Scientist: The target is a histone acetyltransferase from Pseudomonadaceae: MTAADLPAVMQIQAQCYAPSLLESAAVIARRLHNNPQQCWVAEDTLGVCAYLFAYPSKLGSITPLDGDFPRHAAPDCLYLHDLAVANRAAGRGIGPQLVAHGLNHARDQALPWSALVSVQDSAGFWNRQGFAQEPTLDERQRGVLQSYRIPARYLVCPLVETA

The starting minibinder is: DDDEDLVEIVIRILDPDGGEIIFRFNQPGDPDDEEEVYEALMREFERLLEAMEEDGYDPEDLIEEKELYVDDDGAFVLVIRLR

The two are predicted to dock like this:
Amino acid sequence: MTAADLPAVMQIQAQCYAPSLLESAAVIARRLHNNPQQCWVAEDTLGVCAYLFAYPSKLGSITPLDGDFPRHAAPDCLYLHDLAVANRAAGRGIGPQLVAHGLNHARDQALPWSALVSVQDSAGFWNRQGFAQEPTLDERQRGVLQSYRIPARYLVCPLVETA
Amino acid sequence: DDDEDLVEIVIRILDPDGGEIIFRFNQPGDPDDEEEVYEALMREFERLLEAMEEDGYDPEDLIEEKELYVDDDGAFVLVIRLR
């Protein structure tokens, strides 16, 4: 992902998410600037059609909506913050392929977990990608989850395996 | 020299019907070490094959040919043509 992709990222976000979930262009630009190697895109003949924002995090740590990605000195998970596929590109397996790349990147970095917040009834999709565990959050992180003001679930995927 | 220690990897998947999907990934690596970049690209290709198998496809039946080149921007590009 590069800064030139961000107009398309914003269009895809507006198409895929309810207005209460929309994040500002400024926050998204800072995420890319700070974590360029965990921001991925797919393109079709019409341009960028899907994206995934991730960052190295700690298990049990949730990013608030419109918040910057915190820096962690000793990360133990890859946090998948935002995955979206444009409607024109839906049903082609692009979302699962972006997730598979993210999980492979996490394994190559020796991270034992991947984690996310599931919204908009997406838990079934994430379950198929191996995100089936729902650990108990501490009080502060439960507060961050509740700040989404919609049904939301913290899901994790173990990446503990030998090559 | 946009990003020290980062290499851009591009995977283009071409359908026989003229459809195209392009994945653009940045990863750690020395862009001047072509052998290291080639190994990273082959690792991504192997992961793509595994994803095809998980979806119930046989990669040998799906892939017509593959081609590797370096584009004008210095990105390493793997082209996968589907049957």
């Amino acid at each position: 992902m590069t800064a030139a992709d961000l107009p398309a990222v914003m269009q895809i976000q507006a198409q895929c998410y309810a207005p209460s979930l929309l994040e500002s262009a400024a926050v998204i630009a800072r995420r890319l600037h700070n974590n360029p190697q965990q921001c991925w895109v797919a393109e079709d003949t019409l341009g960028v059609c899907a994206y995934l924002f991730a960052y190295p995090s700690k298990l049990g740590s949730i990013t608030p909506l419109d918040g910057d990605f915190p820096r962690h000195a000793a990360p133990d998970c890859l946090y998948l913050h935002d995955l979206a596929v444009a409607n024109r590109a839906a049903g082609r397996g692009i979302g699962p392929q972006l997730v598979a790349h993210g999980l492979n990147h996490a394994r190559d970095q020796a991270l034992p977990w991947s984690a996310l917040v599931s919204v908009q009834d997406s838990a079934g999709f994430w379950n198929r990608q191996g995100f089936a565990q729902e650990p108990t959050l501490d009080e502060r992180q439960r507060g961050v989850l509740q700040s989404y003001r919609i049904p939301a679930r913290y899901l994790v995927c173990p990446l503990v395996e030998t090559a | 020299d946009d990003d020290e220690d980062l290499v851009e990897i591009v995977i283009r998947i071409l359908d026989p019907d003229g459809g195209e999907i392009i994945f653009r990934f940045n990863q750690p690596g020395d862009p001047d070490d072509e052998e290291e970049v080639y190994e990273a690209l082959m690792r991504e290709f192997e992961r793509l094959l595994e994803a095809m198998e998980e979806d119930g496809y046989d990669p040998e039946d799906l892939i017509e040919e593959k081609e590797l080149y370096v584009d004008d921007d210095g990105a390493f590009v793997l082209v996968i043509r589907l049957r």

Colleague: All structures and binding changes here are predictions, not measurements.

Scientist: The first mutant swaps the binder's Phe25 to Asn and Asn26 to Gln, in its second strand. Phe25 rests against the target's Trp40 and His101, while Asn26 only grazes the target. What happens?

Colleague: Predicted affinity rises sharply, making this the running best. Asn25 keeps Trp40 and hydrogen-bonds to the target backbone at Gln37 and Cys39. Gln26 bonds to the backbone of target Met1 and meets Pro36. Amides probably suit this exposed backbone, though neither swap can take sole credit.

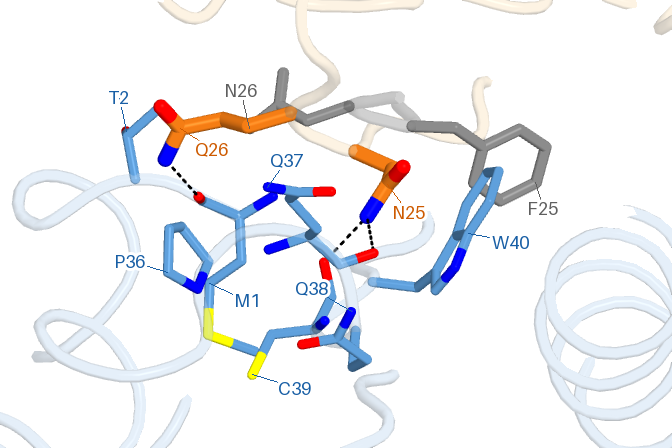
Phe25 to Asn and Asn26 to Gln near target Met1, Gln37, Cys39 and Trp40, with old side chains gray, new ones orange and target residues blue. Each close-up shows one of several predicted models, with close polar atoms joined by dashes; the discussion ignores those that don't recur across predictions.

Scientist: What about Ile22 to Val, Gln27 to Glu and Arg47 to Tyr? Ile22 and Gln27 bond to the target's backbone, and Arg47, in the first helix, touches target Asn104 and salt-bridges Asp108.

Colleague: The predicted effect is negative. Val22 keeps its backbone bond, Glu27 reaches target His105, and Tyr47 hydrogen-bonds to Asn104 and Asp108. These may not repay the lost salt bridge.

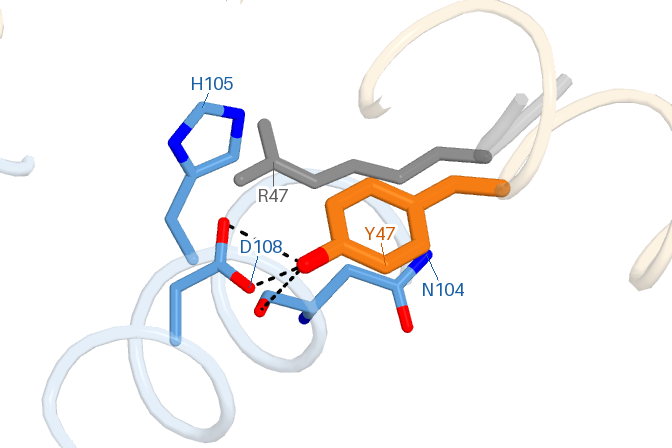
Arg47 to Tyr beside target Asn104 and Asp108.

Scientist: And Pro28 to Tyr with Glu44 to Thr? Pro28 lies against target Gln37, and Glu44, in the helix, brushes target His101.

Colleague: That is a poorer predicted binder. Tyr28 bonds through its backbone to Gln37, and Thr44 bonds to target Asn104. Binder Leu6 and Gln26 lose packing, which perhaps outweighs the gains.

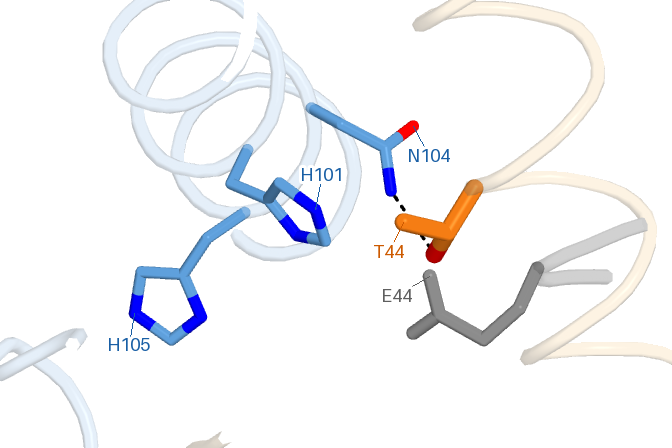
Glu44 to Thr near target His101 and Asn104.

Scientist: At the same sites, Pro28 to Ser and Glu44 to His?

Colleague: Predicted affinity holds about level. Ser28 bonds to target Gln37, and His44 nestles against target Trp40, His101 and Asn104. The contacts don't explain the lack of benefit, and neither swap is kept.

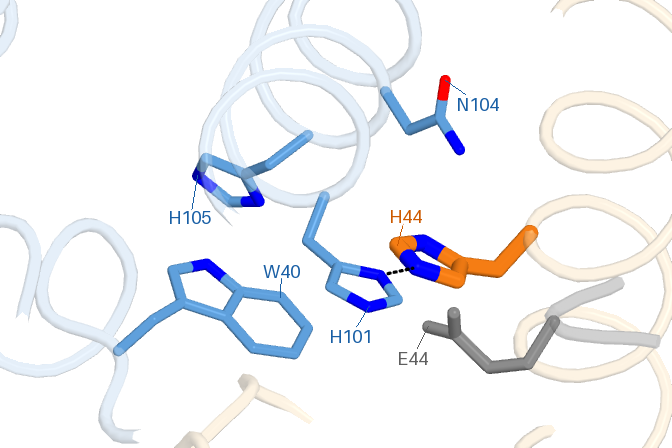
Glu44 to His among target Trp40, His101 and Asn104.

Scientist: Next are Ile21 to Leu, Pro28 to Glu and Glu50 to Lys. Ile21, in the second strand, touches target Glu43 and Ile94, Pro28 meets Gln37, and Glu50 has no lasting partner.

Colleague: They are predicted to improve binding, and all three enter the running best. Leu21 retains only Ile94, Glu28 hardly reaches Gln37, and Lys50 stays free, so the contacts leave the gain unexplained.

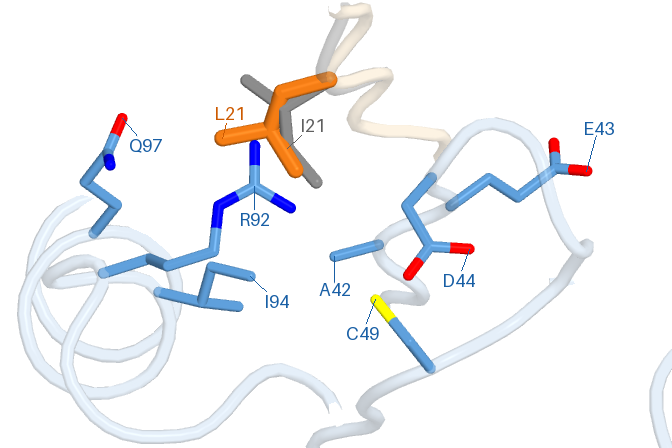
Ile21 to Leu near target Glu43 and Ile94.

Scientist: How about Asp2 to Gly and Ala51 to Ser? Asp2, in a loop, skims target His33, while Ala51 makes no stable contact.

Colleague: The predicted effect is neutral, so the running best stands. Neither new residue engages the target, which probably explains it.

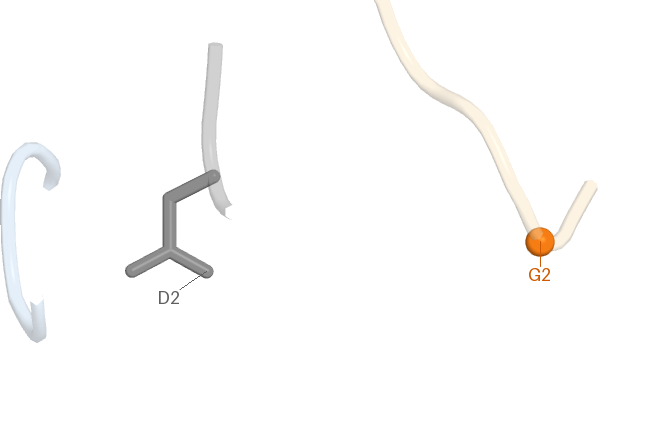
Asp2 to Gly, with the old binder overlaid on the new pose and no target residue nearby.

Scientist: Then Asp2 to Glu, Ile13 to Val and Gln26 to Leu? The first two graze target His33 and Gln97, and Gln26 holds Met1 and Pro36.

Colleague: Predicted affinity falls. Glu2 and Val13 lack steady partners. Leu26 still meets Pro36, but its side chain cannot hydrogen-bond to Met1, a likely cost.

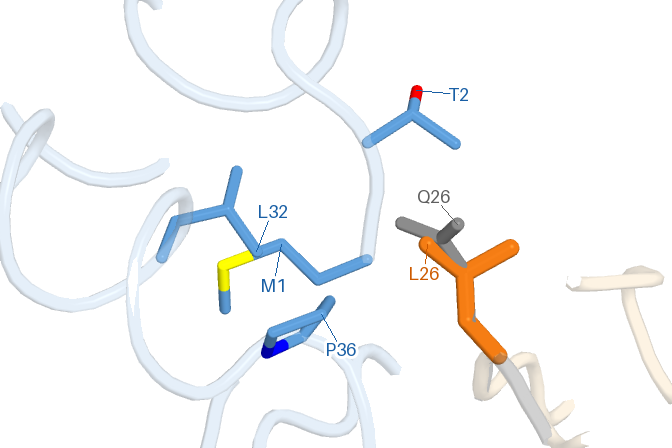
Gln26 to Leu beside target Met1 and Pro36.

Scientist: What of Ile22 to Val with Phe23 to Leu? Ile22 pairs backbones with target Glu43, and Phe23 sits among target Ala42, Gln97, Leu98 and His101.

Colleague: The pair is predicted to impair binding. Val22 preserves the pairing, but Leu23 loses Gln97 and Leu98. Leucine seems too small for this hollow between the target's strand and helix.

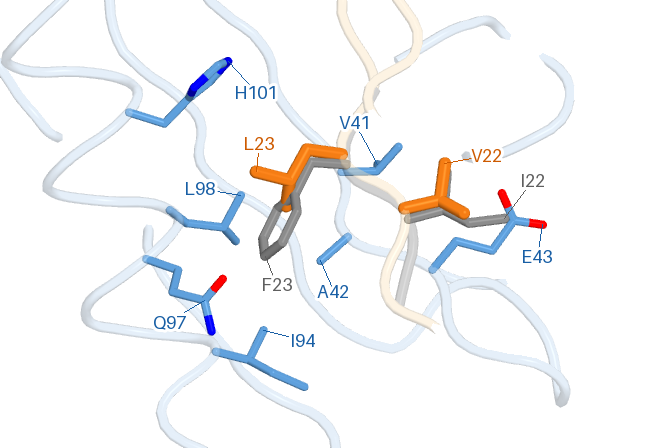
Phe23 to Leu and Ile22 to Val near target Ala42, Glu43, Leu98 and His101.

Scientist: And Asp2 to Gly with Pro16 to Gly? Both lie in loops, with only Asp2 brushing the target.

Colleague: Predicted binding is essentially unchanged, and neither is kept. The glycines make no steady contact, suggesting these positions contribute little.

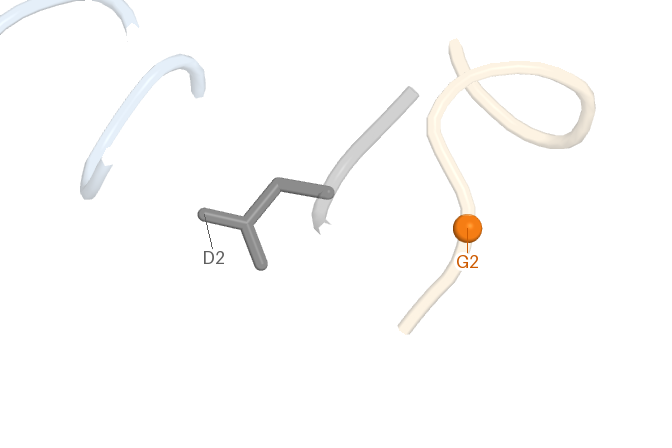
Asp2 to Gly, with the old binder superimposed on the new pose and no target residue in range.

Scientist: Consider Leu6 to Ala, Glu20 to Thr and Arg47 to Glu. Leu6, in the first strand, covers target Pro36 and Gln37, Glu20 skims target Glu43 through Thr45, and Arg47 pairs with Asp108.

Colleague: Predicted affinity falls steeply. Ala6 loses its contacts, Thr20 remains marginal, and Glu47 keeps Asn104 but forfeits the salt bridge. Both lost packing and reversed charge could contribute.

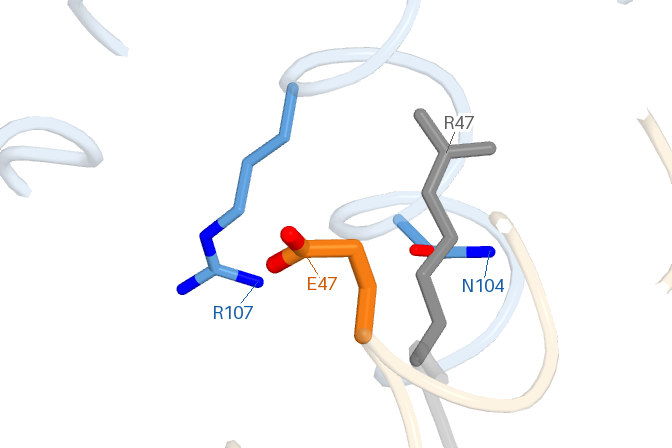
Arg47 to Glu near target Asn104 and Arg107, with the old binder overlaid on the new pose.

Scientist: What if Phe23 to Leu, in that hollow, comes with Arg43 to His? The binder's helical Arg43 hardly reaches target Asp108.

Colleague: This mutant is a poorer predicted binder. His43 bonds to Asp108, but Leu23 retains only Ala42, and binder Asn25 loses its bond to Cys39. An underfilled hollow again seems likely.

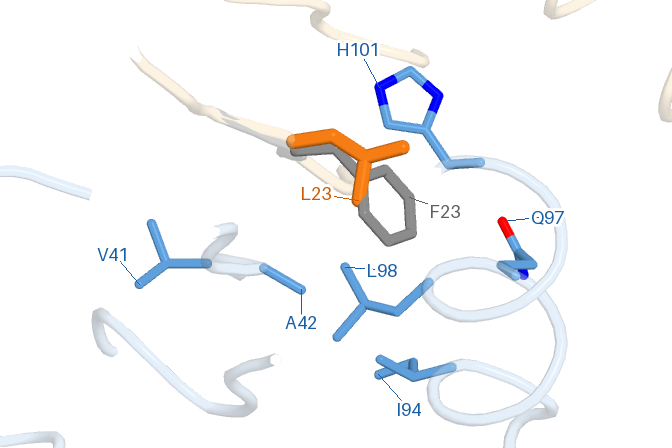
Phe23 to Leu among target Ala42, Gln97, Leu98 and His101.

Scientist: And Ile22 to Val with Arg43 to His, at the backbone pairing and the faint Asp108 contact?

Colleague: Predicted affinity hardly moves, and the running best stays. Val22 keeps the pairing and His43 bonds to Asp108. Their joint neutrality points to Leu23 as the liability in both mutants carrying it.

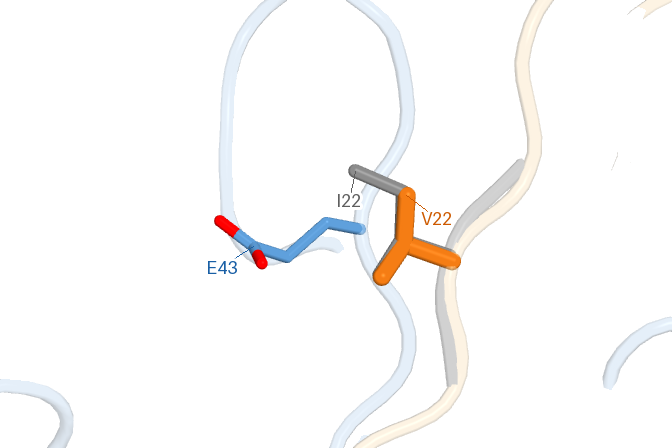
Ile22 to Val beside target Glu43.

Scientist: How do Asn25 to Gln and Arg43 to Glu fare? Asn25 bonds to the backbone of target Gln37 and Cys39, and Arg43 lies near Asp108.

Colleague: The predicted effect is strongly negative. Gln25 trades both backbone bonds for one to Trp40, and the binder's new Glu43 sits near the acidic Asp108. An overlong amide and charge repulsion are both plausible causes.

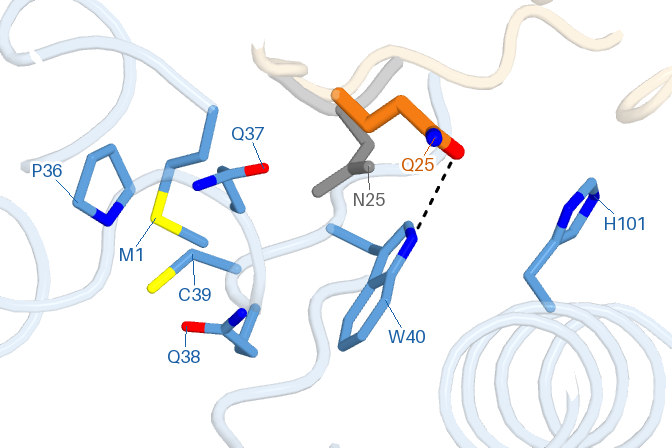
Asn25 to Gln near target Gln37, Cys39 and Trp40.

Scientist: Now Leu21 to Phe, Ile22 to Ala and Gln26 to His? Their target partners include Ile94, Glu43 and Met1, respectively.

Colleague: It is a much poorer predicted binder. Phe21 adds target Asp44 and Arg92, and the other two keep their bonds, but His26 loses Pro36 and binder Asn25 loses both backbone bonds. The strand may sit differently.

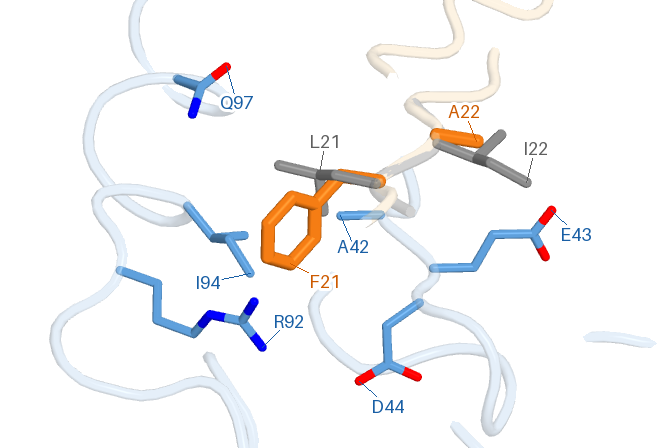
Leu21 to Phe and Ile22 to Ala near target Glu43, Asp44, Arg92 and Ile94.

Scientist: What about Leu6 to Ile, Glu20 to Lys and Gln27 to Arg? Leu6 covers target Pro36 and Gln37, while the others make only glancing contact.

Colleague: Together they are predicted to impair binding severely. Lys20 reaches target Thr45 and Arg27 stays marginal. Ile6 loses Pro36 and Asn25 again loses both backbone bonds, which may explain the drop.

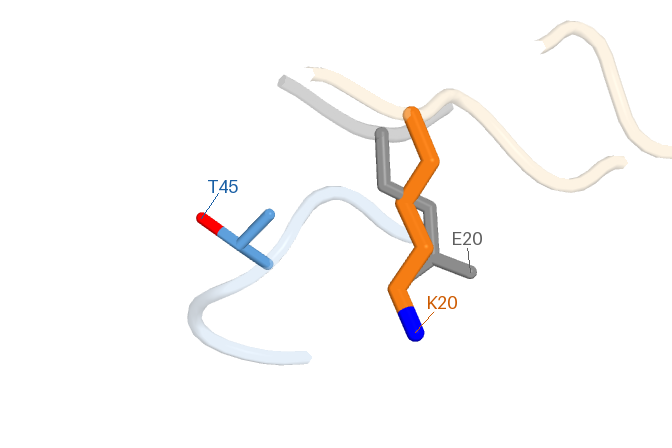
Glu20 to Lys beside target Thr45.

Scientist: Then Leu21 to Glu, Phe23 to Val and Glu44 to Asp? Leu21 touches target Ile94, Phe23 fills the hollow, and Glu44 grazes His101.

Colleague: Predicted affinity falls a long way. The binder cannot be placed reliably, so its new contacts are unknown. Adding charge and removing bulk at a hydrophobic patch could be responsible.

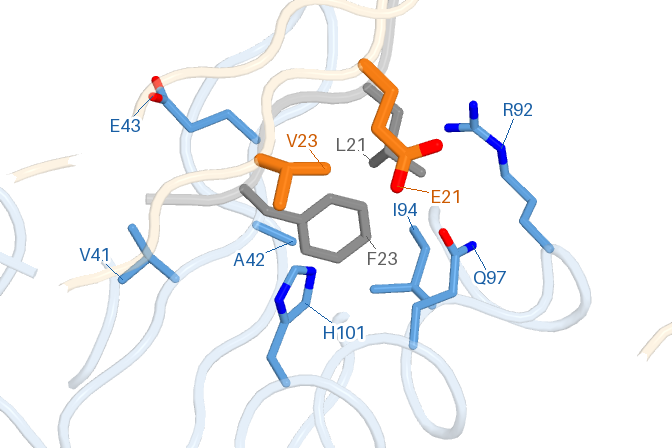
Phe23 to Val and Leu21 to Glu, overlaid on the earlier design's pose, near target Ala42, Ile94 and His101.

Scientist: At the hollow and beside His101 again, Phe23 to Trp and Glu44 to Tyr?

Colleague: Their predicted effect is negative. Trp23 keeps every Phe23 partner and adds Ile94, while Tyr44 bonds to target His101 and Asn104. Binder Glu8 slips off target Thr2, but the contacts offer no clear explanation.

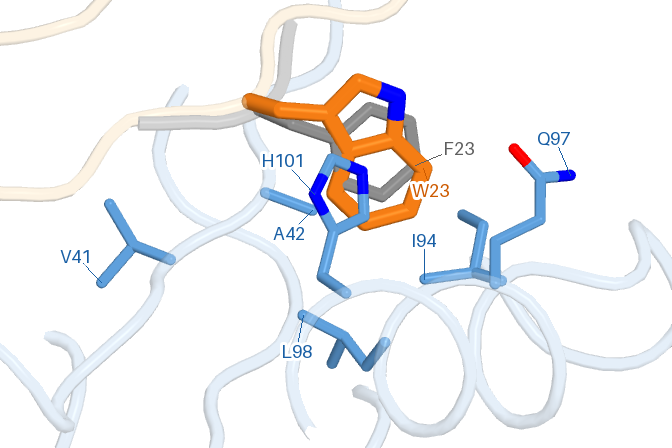
Phe23 to Trp among target Ala42, Ile94, Leu98 and His101.

Scientist: And Ile22 to Phe with Glu44 to Val, where the old residues pair with target Glu43 and brush His101?

Colleague: Predicted affinity falls. Phe22 keeps the pairing and leans on Glu43, Val44 has no steady partner, and Glu8 again loses Thr2. The cause is uncertain.

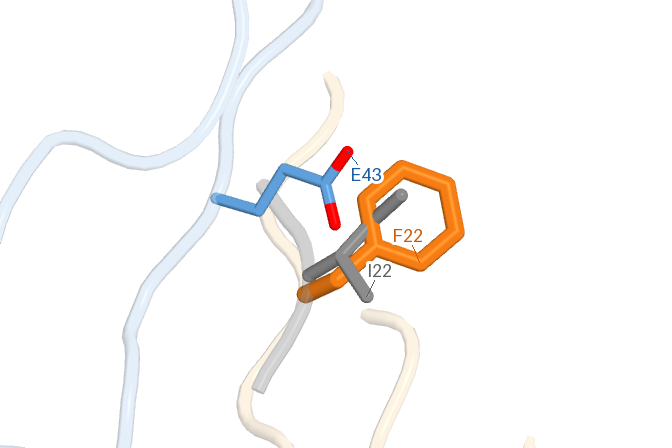
Ile22 to Phe beside target Glu43.

Scientist: Which design is best overall?

Colleague: The one carrying Ile21 to Leu, Phe25 to Asn, Asn26 to Gln, Pro28 to Glu and Glu50 to Lys. It is a far better predicted binder than the start, with a confidently modelled interface: DDDEDLVEIVIRILDPDGGELIFRNQQEGDPDDEEEVYEALMREFERLLKAMEEDGYDPEDLIEEKELYVDDDGAFVLVIRLR

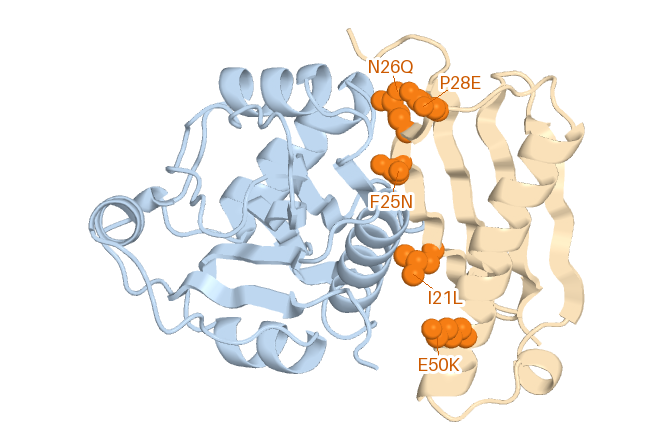
The final complex, with the target pale blue, the binder pale orange and changed side chains as orange spheres.

Scientist: So what does this target want from a binder?

Colleague: The predictions favor a strand laid along the target's own, with binder Ile22 and Arg24 pairing backbones with target Glu43 and Val41. Arg24 also salt-bridges target Asp5 and Glu43, though no swap tests it. Along that strand, they favor an aliphatic residue at 21 against Ile94 and phenylalanine at 23 in the hollow. Amides follow: a short Asn25 for the backbone of Gln37 and Cys39, and Gln26 for Met1. On the flanks, binder Leu6 covers target Pro36 and Gln37, Glu8 meets Thr2, and a positive Arg47 complements Asp108.

The predictions argue against shrinking or enlarging Phe23, disturbing Asn25's bonds, or placing acids near target Asp108, although these lessons come from combined swaps. Extra contacts alone are a poor guide: those at binder position 44 never come with higher predicted affinity.